# Reading a nanobody interface on a chagasin-domain protein

A loop tyrosine, met by several binder side chains, marks the modelled binding site on this target, a proteinase inhibitor I42 chagasin domain-containing protein from Acetobacteraceae. The binder is a 123-residue nanobody. Every structure and outcome here is computed, and none comes from measurement.

Target sequence: MKKLIVFLAIMIPNIAFADDGAITSKVNDTFNFELKSNPSTGYGWMIKKIPDNVVLFSMSYIPSKDCENGMAGCGGVERFYFKSIKAGSGKIELKYGRAFESLPKESTFKYVNVTK

Starting nanobody: QVQLQESGGGLVQAGSSLRLACAATGSILIILEMGWYRQAPGKQRGMVAIISSGGSTNYADSVKGRFTISRDNAKNTVYLQMNSLKPEDTATYYCHALVLIRDGGDITPDNYWGQGTQVTVSS

Co-folded model of the target and the binder:
Amino acid sequence: MKKLIVFLAIMIPNIAFADDGAITSKVNDTFNFELKSNPSTGYGWMIKKIPDNVVLFSMSYIPSKDCENGMAGCGGVERFYFKSIKAGSGKIELKYGRAFESLPKESTFKYVNVTK
Amino acid sequence: QVQLQESGGGLVQAGSSLRLACAATGSILIILEMGWYRQAPGKQRGMVAIISSGGSTNYADSVKGRFTISRDNAKNTVYLQMNSLKPEDTATYYCHALVLIRDGGDITPDNYWGQGTQVTVSS
Repeated sequence: MKKLIVFLAIMIPNIAFADDGAITSKVNDTFNFELKSNPSTGYGWMIKKIPDNVVLFSMSYIPSKDCENGMAGCGGVERFYFKSIKAGSGKIELKYGRAFESLPKESTFKYVNVTK
Repeated sequence: QVQLQESGGGLVQAGSSLRLACAATGSILIILEMGWYRQAPGKQRGMVAIISSGGSTNYADSVKGRFTISRDNAKNTVYLQMNSLKPEDTATYYCHALVLIRDGGDITPDNYWGQGTQVTVSS
């Protein structure tokens, strides 16, 4: 069974909620997500808000395979690892920028539903 | 969808000047950074000059004092003024932009590259 982001609605090999791409998790399970990034000049994702039903425990940068030769100006993804610690719904708010500059007004949200 | 259109390369004698231009078009929320990278045969692509949306610049040591990057925010265009050109400056010059685009309800940073323009400096 296939989940199509381009088409409406849907799902993963297990439980499907009617959702807009929200992450589903159970208490004590872990989950992760990736966001595009290019940190070659100091830009990166900054987490502005974490809801109280999850905790961040790790993050990593994974360069694109096209960038493996140390090529300047290349990008990849940032991956964020969370543990679900109580049931409930929440959203993780992230902003993209550099620490020494003002951040954009715009955010990216990752919606999380945690079940028992 | 963002496109970068480069212009201004060519063949010149050492000591001459060239001006490169690169215009960004498409669905752009914010251009975080634009700049120029170059690649000579047998070498890795390297940074030449970059300029942020706030006007902050950074240059490779090999071009400091000879090259000047500037940006026209109204036209989403970056320029590289290259003075006192040397044979060592011979390379393909690539425009790069790091932009924020809107993808659905979210923002996404993405990288865009021009097709490259050849700069050849003869002795």

Numbering runs sequentially along each chain and follows no antibody scheme. In the starting model, the nanobody's CDR1 and CDR3 loops meet target Tyr43, Tyr96 and their neighbours, while its framework lies against the target loop from Asn69 to Gly73. Each trial alters the best design so far, and all substitutions are in the binder.

## Trial 1

Q: After Glu33 to Gln in CDR1, does predicted binding go down?

A: Yes, sharply. Glu33 hydrogen-bonds to target Thr41 and rests against Thr41 and Tyr43, whereas the variant cannot be placed reliably. Glutamine keeps the shape but removes the charge, which may matter in this sequence context. Glu33 stays.

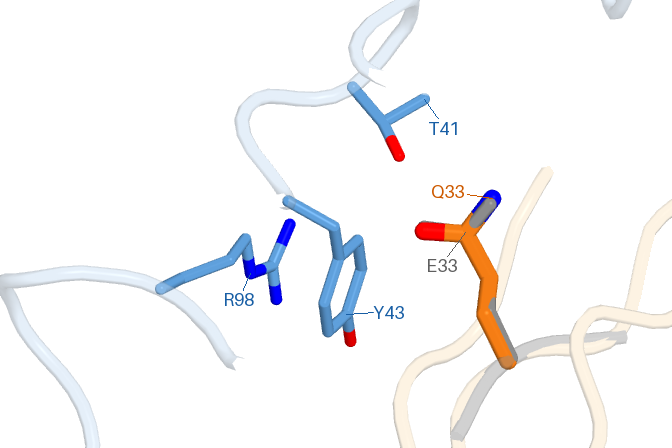
Glu33 to Gln, laid onto the earlier pose, with the old side chain gray, the new one orange and target Thr41, Tyr43 and Arg98 blue. Only one of the repeated predictions is pictured each time, with dashes for its possible hydrogen bonds; the description keeps to bonds found in a majority of the models.

## Trial 2

Q: Is modelled binding preserved with Leu98 to Ile in CDR3?

A: No, it is predicted to be greatly reduced. Leu98 lies against target Tyr43, and with isoleucine no dependable complex emerges. Moving the branch nearer the backbone may spoil the fit against the ring.

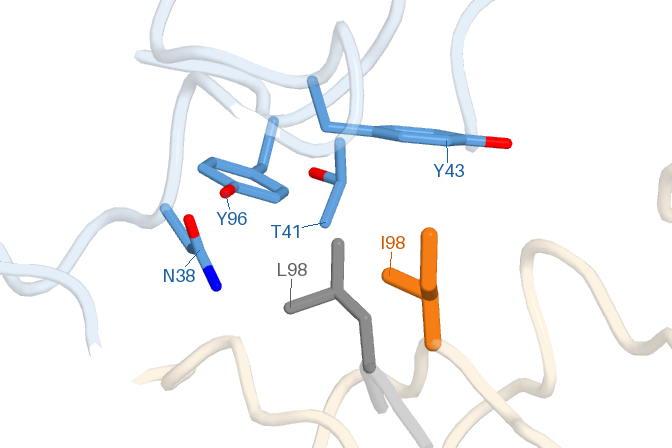
Leu98 to Ile, with target Asn38, Thr41, Tyr43 and Tyr96.

## Trial 3

Q: Are Leu29 to Pro and Leu32 to Met in CDR1, with Arg102 to Ser in CDR3, predicted to improve on the best design so far?

A: No, they are a large step backward. Leu29 touches target Glu106, which binder Arg102 only grazes. Leu32 sits against target Tyr43 and Tyr96, with a backbone hydrogen bond to Tyr43. The variant has no trustworthy pose. Proline could distort CDR1, but no single substitution can be blamed.

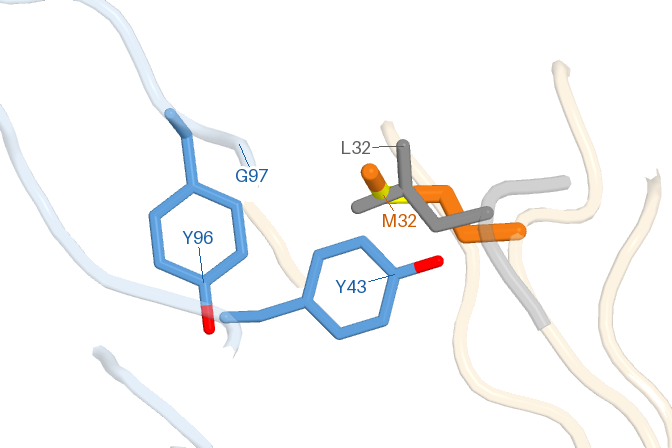
Leu32 to Met, with target Tyr43, Tyr96 and Gly97.

## Trial 4

Q: After Leu32 to His, how well is the nanobody expected to bind?

A: Probably less well than before. Histidine keeps leucine's backbone hydrogen bond and its contacts with target Tyr43 and Tyr96, though binder Asp106 stops resting on target Thr108. A polar ring may suit this aromatic patch less than a hydrocarbon does.

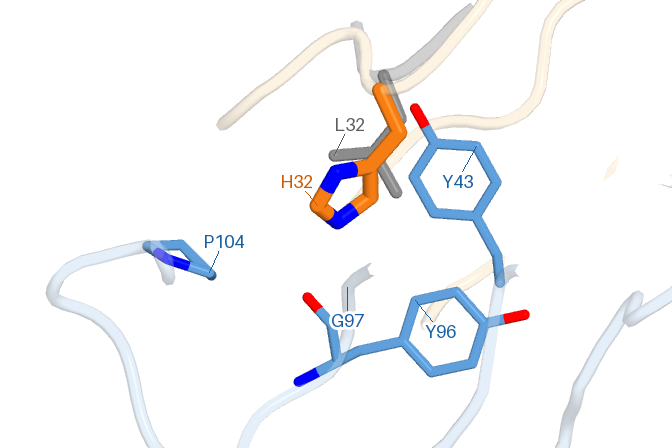
Leu32 to His, with target Tyr43, Tyr96, Gly97 and Pro104.

## Trial 5

Q: Does Leu100 to Val in CDR3 lower predicted binding?

A: Yes, by a wide margin. Leu100 reaches target Tyr96 and Pro104, but the valine variant finds no convincing placement. The shorter side chain plausibly fails to span these rings.

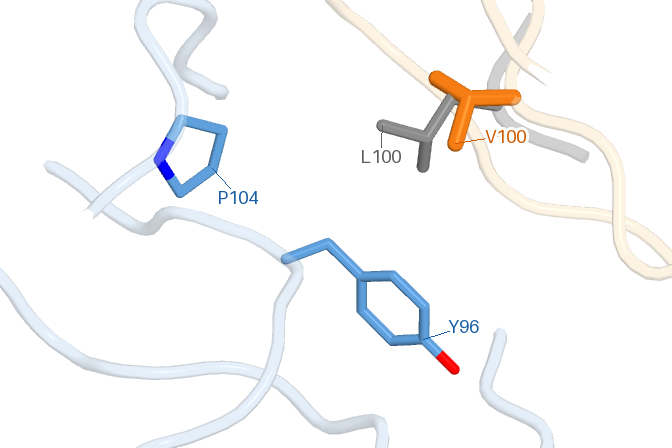
Leu100 to Val, with target Tyr96 and Pro104.

## Trial 6

Q: Is computed binding preserved with Pro109 to Ile in CDR3?

A: No, it is predicted to fall steeply. Pro109 nestles against target Trp45 and Tyr96, and the variant's pose is uncertain. Isoleucine is also nonpolar, so proline's compact ring or its restraint of the backbone may be what counts.

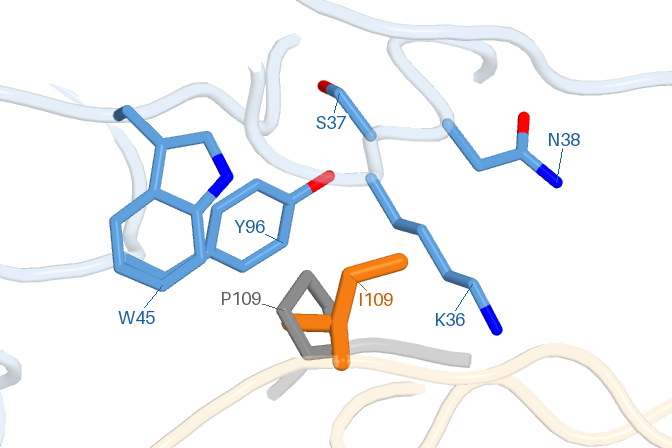
Pro109 to Ile, with target Lys36, Asn38, Trp45 and Tyr96.

## Trial 7

Q: Is Leu100 to Ala predicted to improve on the best design so far?

A: No, it is a large step backward. Alanine removes most of the side chain that meets target Tyr96 and Pro104, and no reliable pose results. Together with the valine result, this suggests the position needs leucine's reach.

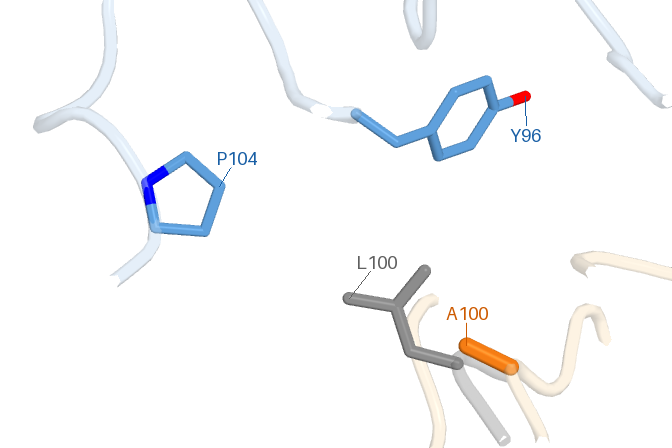
Leu100 to Ala, with target Tyr96 and Pro104.

## Trial 8

Q: After His96 to Ile at the base of CDR3, how well is the nanobody expected to bind?

A: Probably far less well. His96 only brushes target Asn38 and Gly73, yet the variant cannot be placed with confidence. Such light contacts do not explain the loss; histidine may instead support the loop's shape.

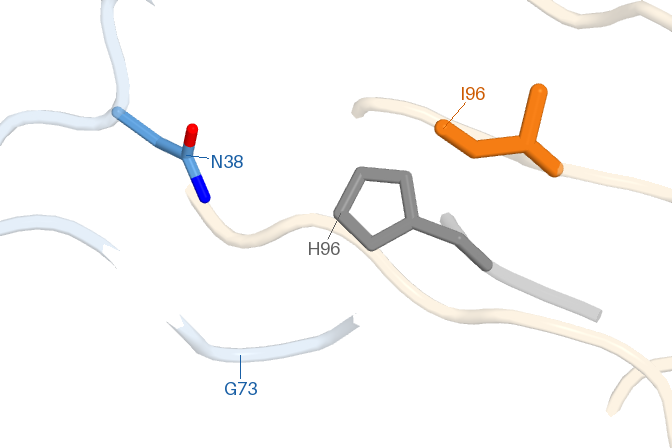
His96 to Ile, with target Asn38 and Gly73.

## Trial 9

Q: After Asp110 to Phe in CDR3, does predicted binding go down?

A: Yes, severely. Asp110 forms a salt bridge with target Lys36, and the variant lacks a credible pose. Phenylalanine offers the positive lysine no opposite charge, a likely cause.

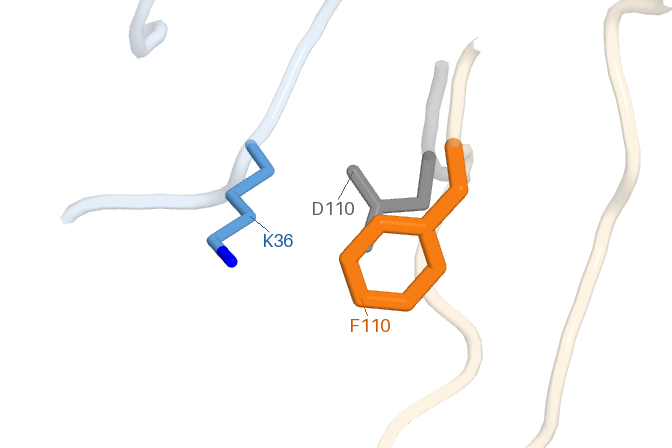
Asp110 to Phe, with target Lys36.

## Trial 10

Q: Is modelled binding preserved with Asp110 to Tyr?

A: No, it is predicted to be reduced. Tyrosine lies against target Lys36 but cannot form the salt bridge. Binder Ser52 gains a hydrogen bond to target Glu101, while binder Tyr37 leaves target Gly73 and binder Arg45 loses its backbone-to-backbone bond with target Ala72. The hydroxyl may make tyrosine more tolerable than phenylalanine, but neither seems to replace the charge. The starting sequence remains the best design so far.

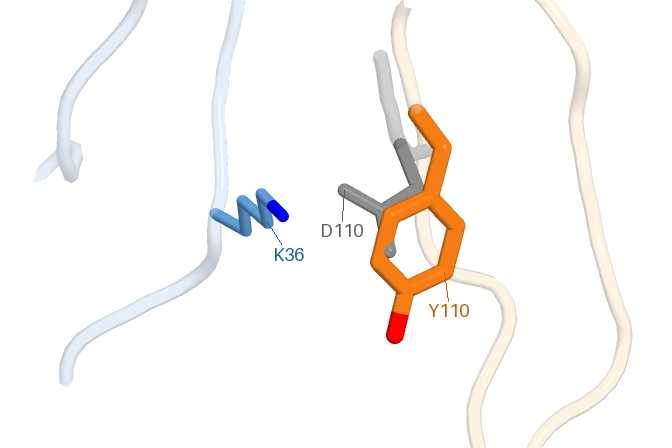
Asp110 to Tyr, with target Lys36.

## Trial 11

Q: Is Leu32 to Phe predicted to improve on the best design so far?

A: Yes, it is an improvement and is carried forward. Phe32 keeps the backbone hydrogen bond and the contacts with target Tyr43 and Tyr96, and also reaches Pro104. Binder Leu29 and Asp106 lose their packing against target Glu106 and Thr108, respectively. Given the histidine result, a large nonpolar ring appears to suit this patch.

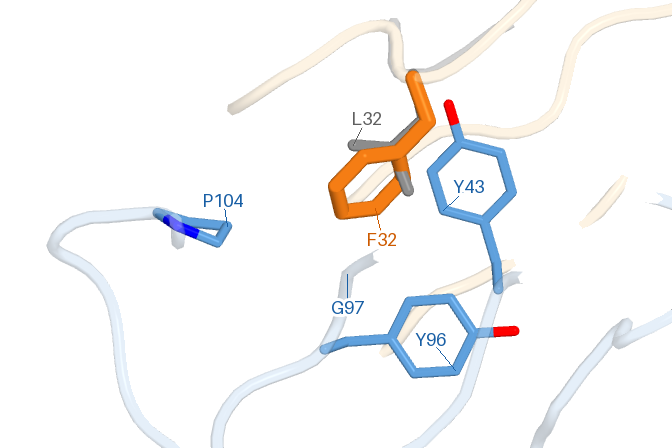
Leu32 to Phe, with target Tyr43, Tyr96, Gly97 and Pro104.

## Trial 12

Q: After Asn111 to Asp in CDR3, how well is the nanobody expected to bind?

A: Probably better than before, so Asp111 is kept. Asparagine both hydrogen-bonds to target Asn38 and presses against it, while aspartate retains only the hydrogen bond. These contacts do not explain the gain, which might reflect the new charge or an effect on loop shape.

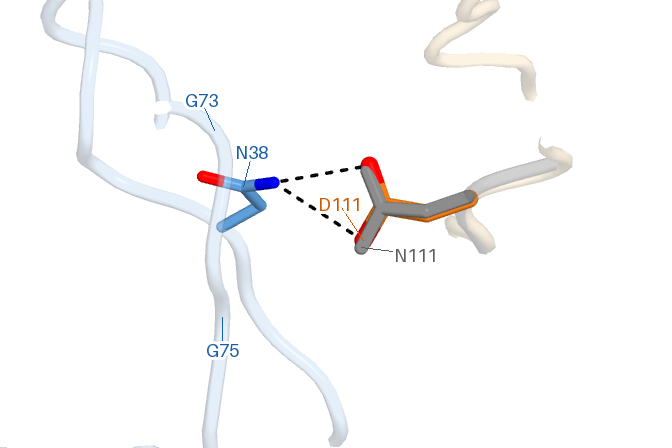
Asn111 to Asp, with target Asn38, Gly73 and Gly75.

## Trial 13

Q: After Ile30 to Tyr and Glu33 to Gln in CDR1, with Ile50 to Leu in CDR2, does predicted binding go down?

A: No, it goes up instead, and all three are carried forward. Tyr30 meets target Pro104 as isoleucine does, and Gln33 reproduces glutamate's contacts with target Thr41 and Tyr43. Leu50 only skims Thr41, where Ile50 sits firmly. Elsewhere, binder Phe32 reaches target Gly97 and binder Ser52 hydrogen-bonds to target Glu101.

No one substitution can take the credit. Glu33 to Gln alone is very harmful in the starting design, so its effect seems to depend on the surrounding sequence.

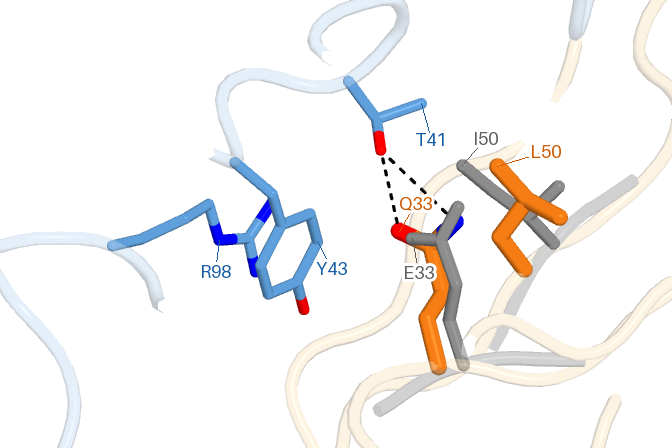
Glu33 to Gln and Ile50 to Leu, with target Thr41, Tyr43 and Arg98.

## Trial 14

Q: Is computed binding preserved with Ile107 to Leu in CDR3?

A: No, it is predicted to weaken, so Ile107 stays. Either residue touches target Glu106 and makes a backbone hydrogen bond to target Thr108. However, binder Leu29, by now back against Glu106, loses that contact. Isoleucine's preference for an extended backbone may help beside the target's strand.

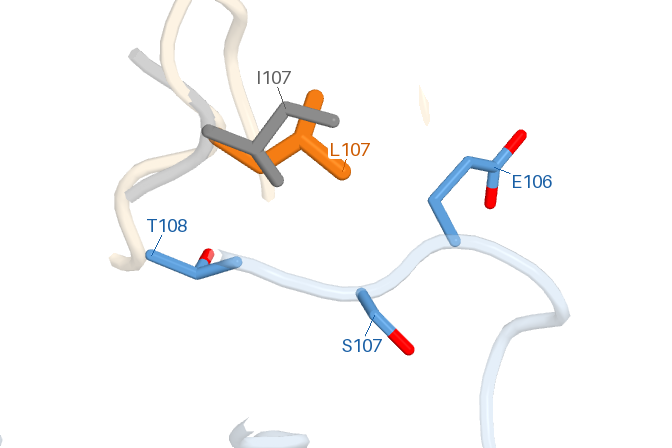
Ile107 to Leu, with target Glu106, Ser107 and Thr108.

## Trial 15

Q: Is Asp111 to Gly predicted to improve on the best design so far?

A: No, it is a large step backward. At this stage Asp111 only grazes target Asn38 and Gly73, and glycine makes no consistent contact. The pose shifts: binder Leu29 leaves target Glu106, and binder Arg45 loses both its contact with target Met71 and its backbone-to-backbone bond with Ala72. Glycine's flexibility may loosen CDR3 and so disturb distant contacts.

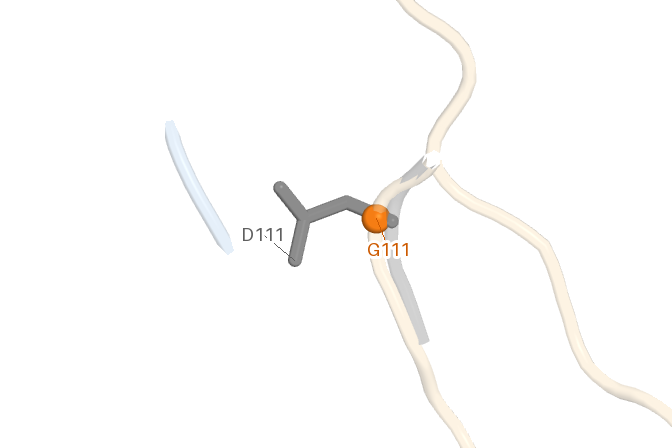
Asp111 to Gly, with the old binder laid onto the new pose and no target residue near enough to draw.

## Trial 16

Q: After Gln33 to Phe, how well is the nanobody expected to bind?

A: Probably less well than before, so Gln33 stays. Phenylalanine still lies against target Thr41 and Tyr43 but cannot make glutamine's hydrogen bond to Thr41. Binder Arg45 also loses its backbone-to-backbone bond with target Ala72. The threonine hydroxyl appears to prefer a polar partner.

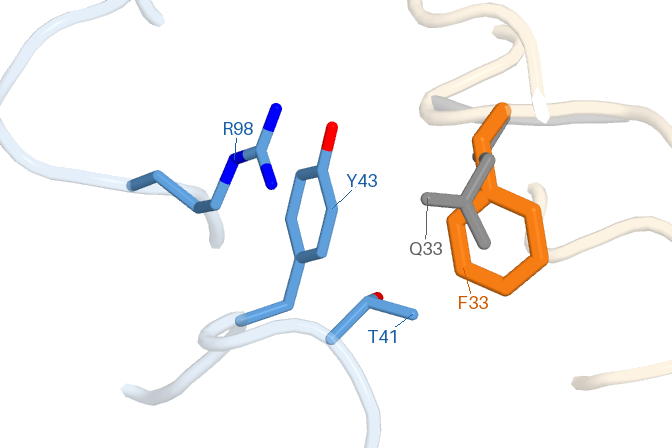
Gln33 to Phe, with target Thr41, Tyr43 and Arg98.

## Trial 17

Q: After Gln33 to Phe, with Thr108 to Val and Asp111 to Asn in CDR3, does predicted binding go down?

A: Yes, steeply. Gln33 hydrogen-bonds to target Thr41, while binder Thr108 only brushes target Lys36 and Asp111 only skims target Asn38 and Gly73. The variant has no dependable pose. Phe33 and Asn111 each fare worse in single comparisons, so their costs may combine; valine's share is unknown.

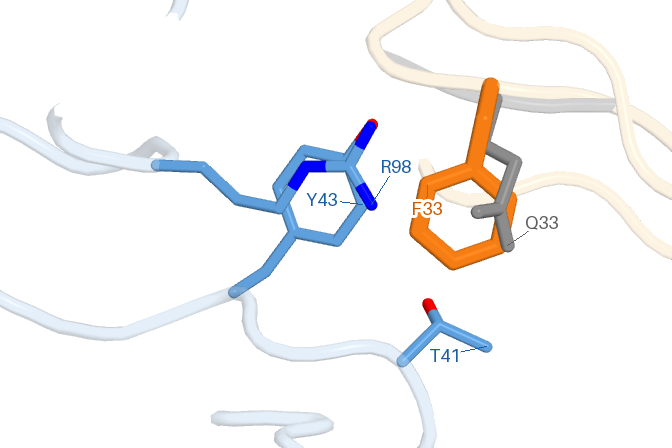
Gln33 to Phe, laid onto the earlier pose, with target Thr41, Tyr43 and Arg98.

## The resulting design

The overall best comes from trial 13 and is predicted to bind far better than the start. It carries Ile30 to Tyr, Leu32 to Phe, Glu33 to Gln, Ile50 to Leu and Asn111 to Asp, and its interface is modelled with confidence.

Final nanobody: QVQLQESGGGLVQAGSSLRLACAATGSILYIFQMGWYRQAPGKQRGMVALISSGGSTNYADSVKGRFTISRDNAKNTVYLQMNSLKPEDTATYYCHALVLIRDGGDITPDDYWGQGTQVTVSS

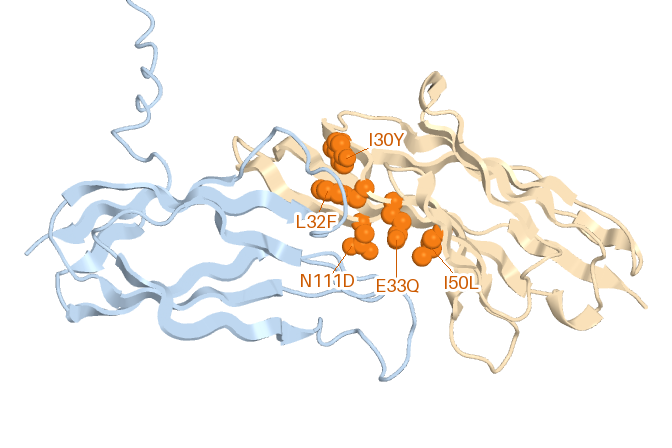
The whole final complex, with the target pale blue, the binder pale orange and side chains that differ from the start as orange spheres.

## What this target wants from a binder

The predictions favor closely fitted nonpolar side chains over target Tyr43, Trp45, Tyr96 and Pro104. Binder Phe32, Leu98, Leu100 and Pro109 supply them, with Tyr30 also meeting Pro104. Phenylalanine is the best residue tried at position 32.

Around this core, they favor a hydrogen-bonding side chain at binder position 33 for target Thr41, a negative charge at 110 for target Lys36, and isoleucine at 107 beside target Glu106. Binder His96 and Asp111 are preferred despite little direct contact. Framework Tyr37, Gln44, Arg45 and Trp113 hold the target's Asn69 to Gly73 loop, although no trial varies them.

The predictions argue against shortening Leu100, changing the branching at 98 or 107, and trading Pro109 for isoleucine. They also disfavor histidine at 32, glycine at 111, and aromatic rings in place of the polar partners at 33 and 110.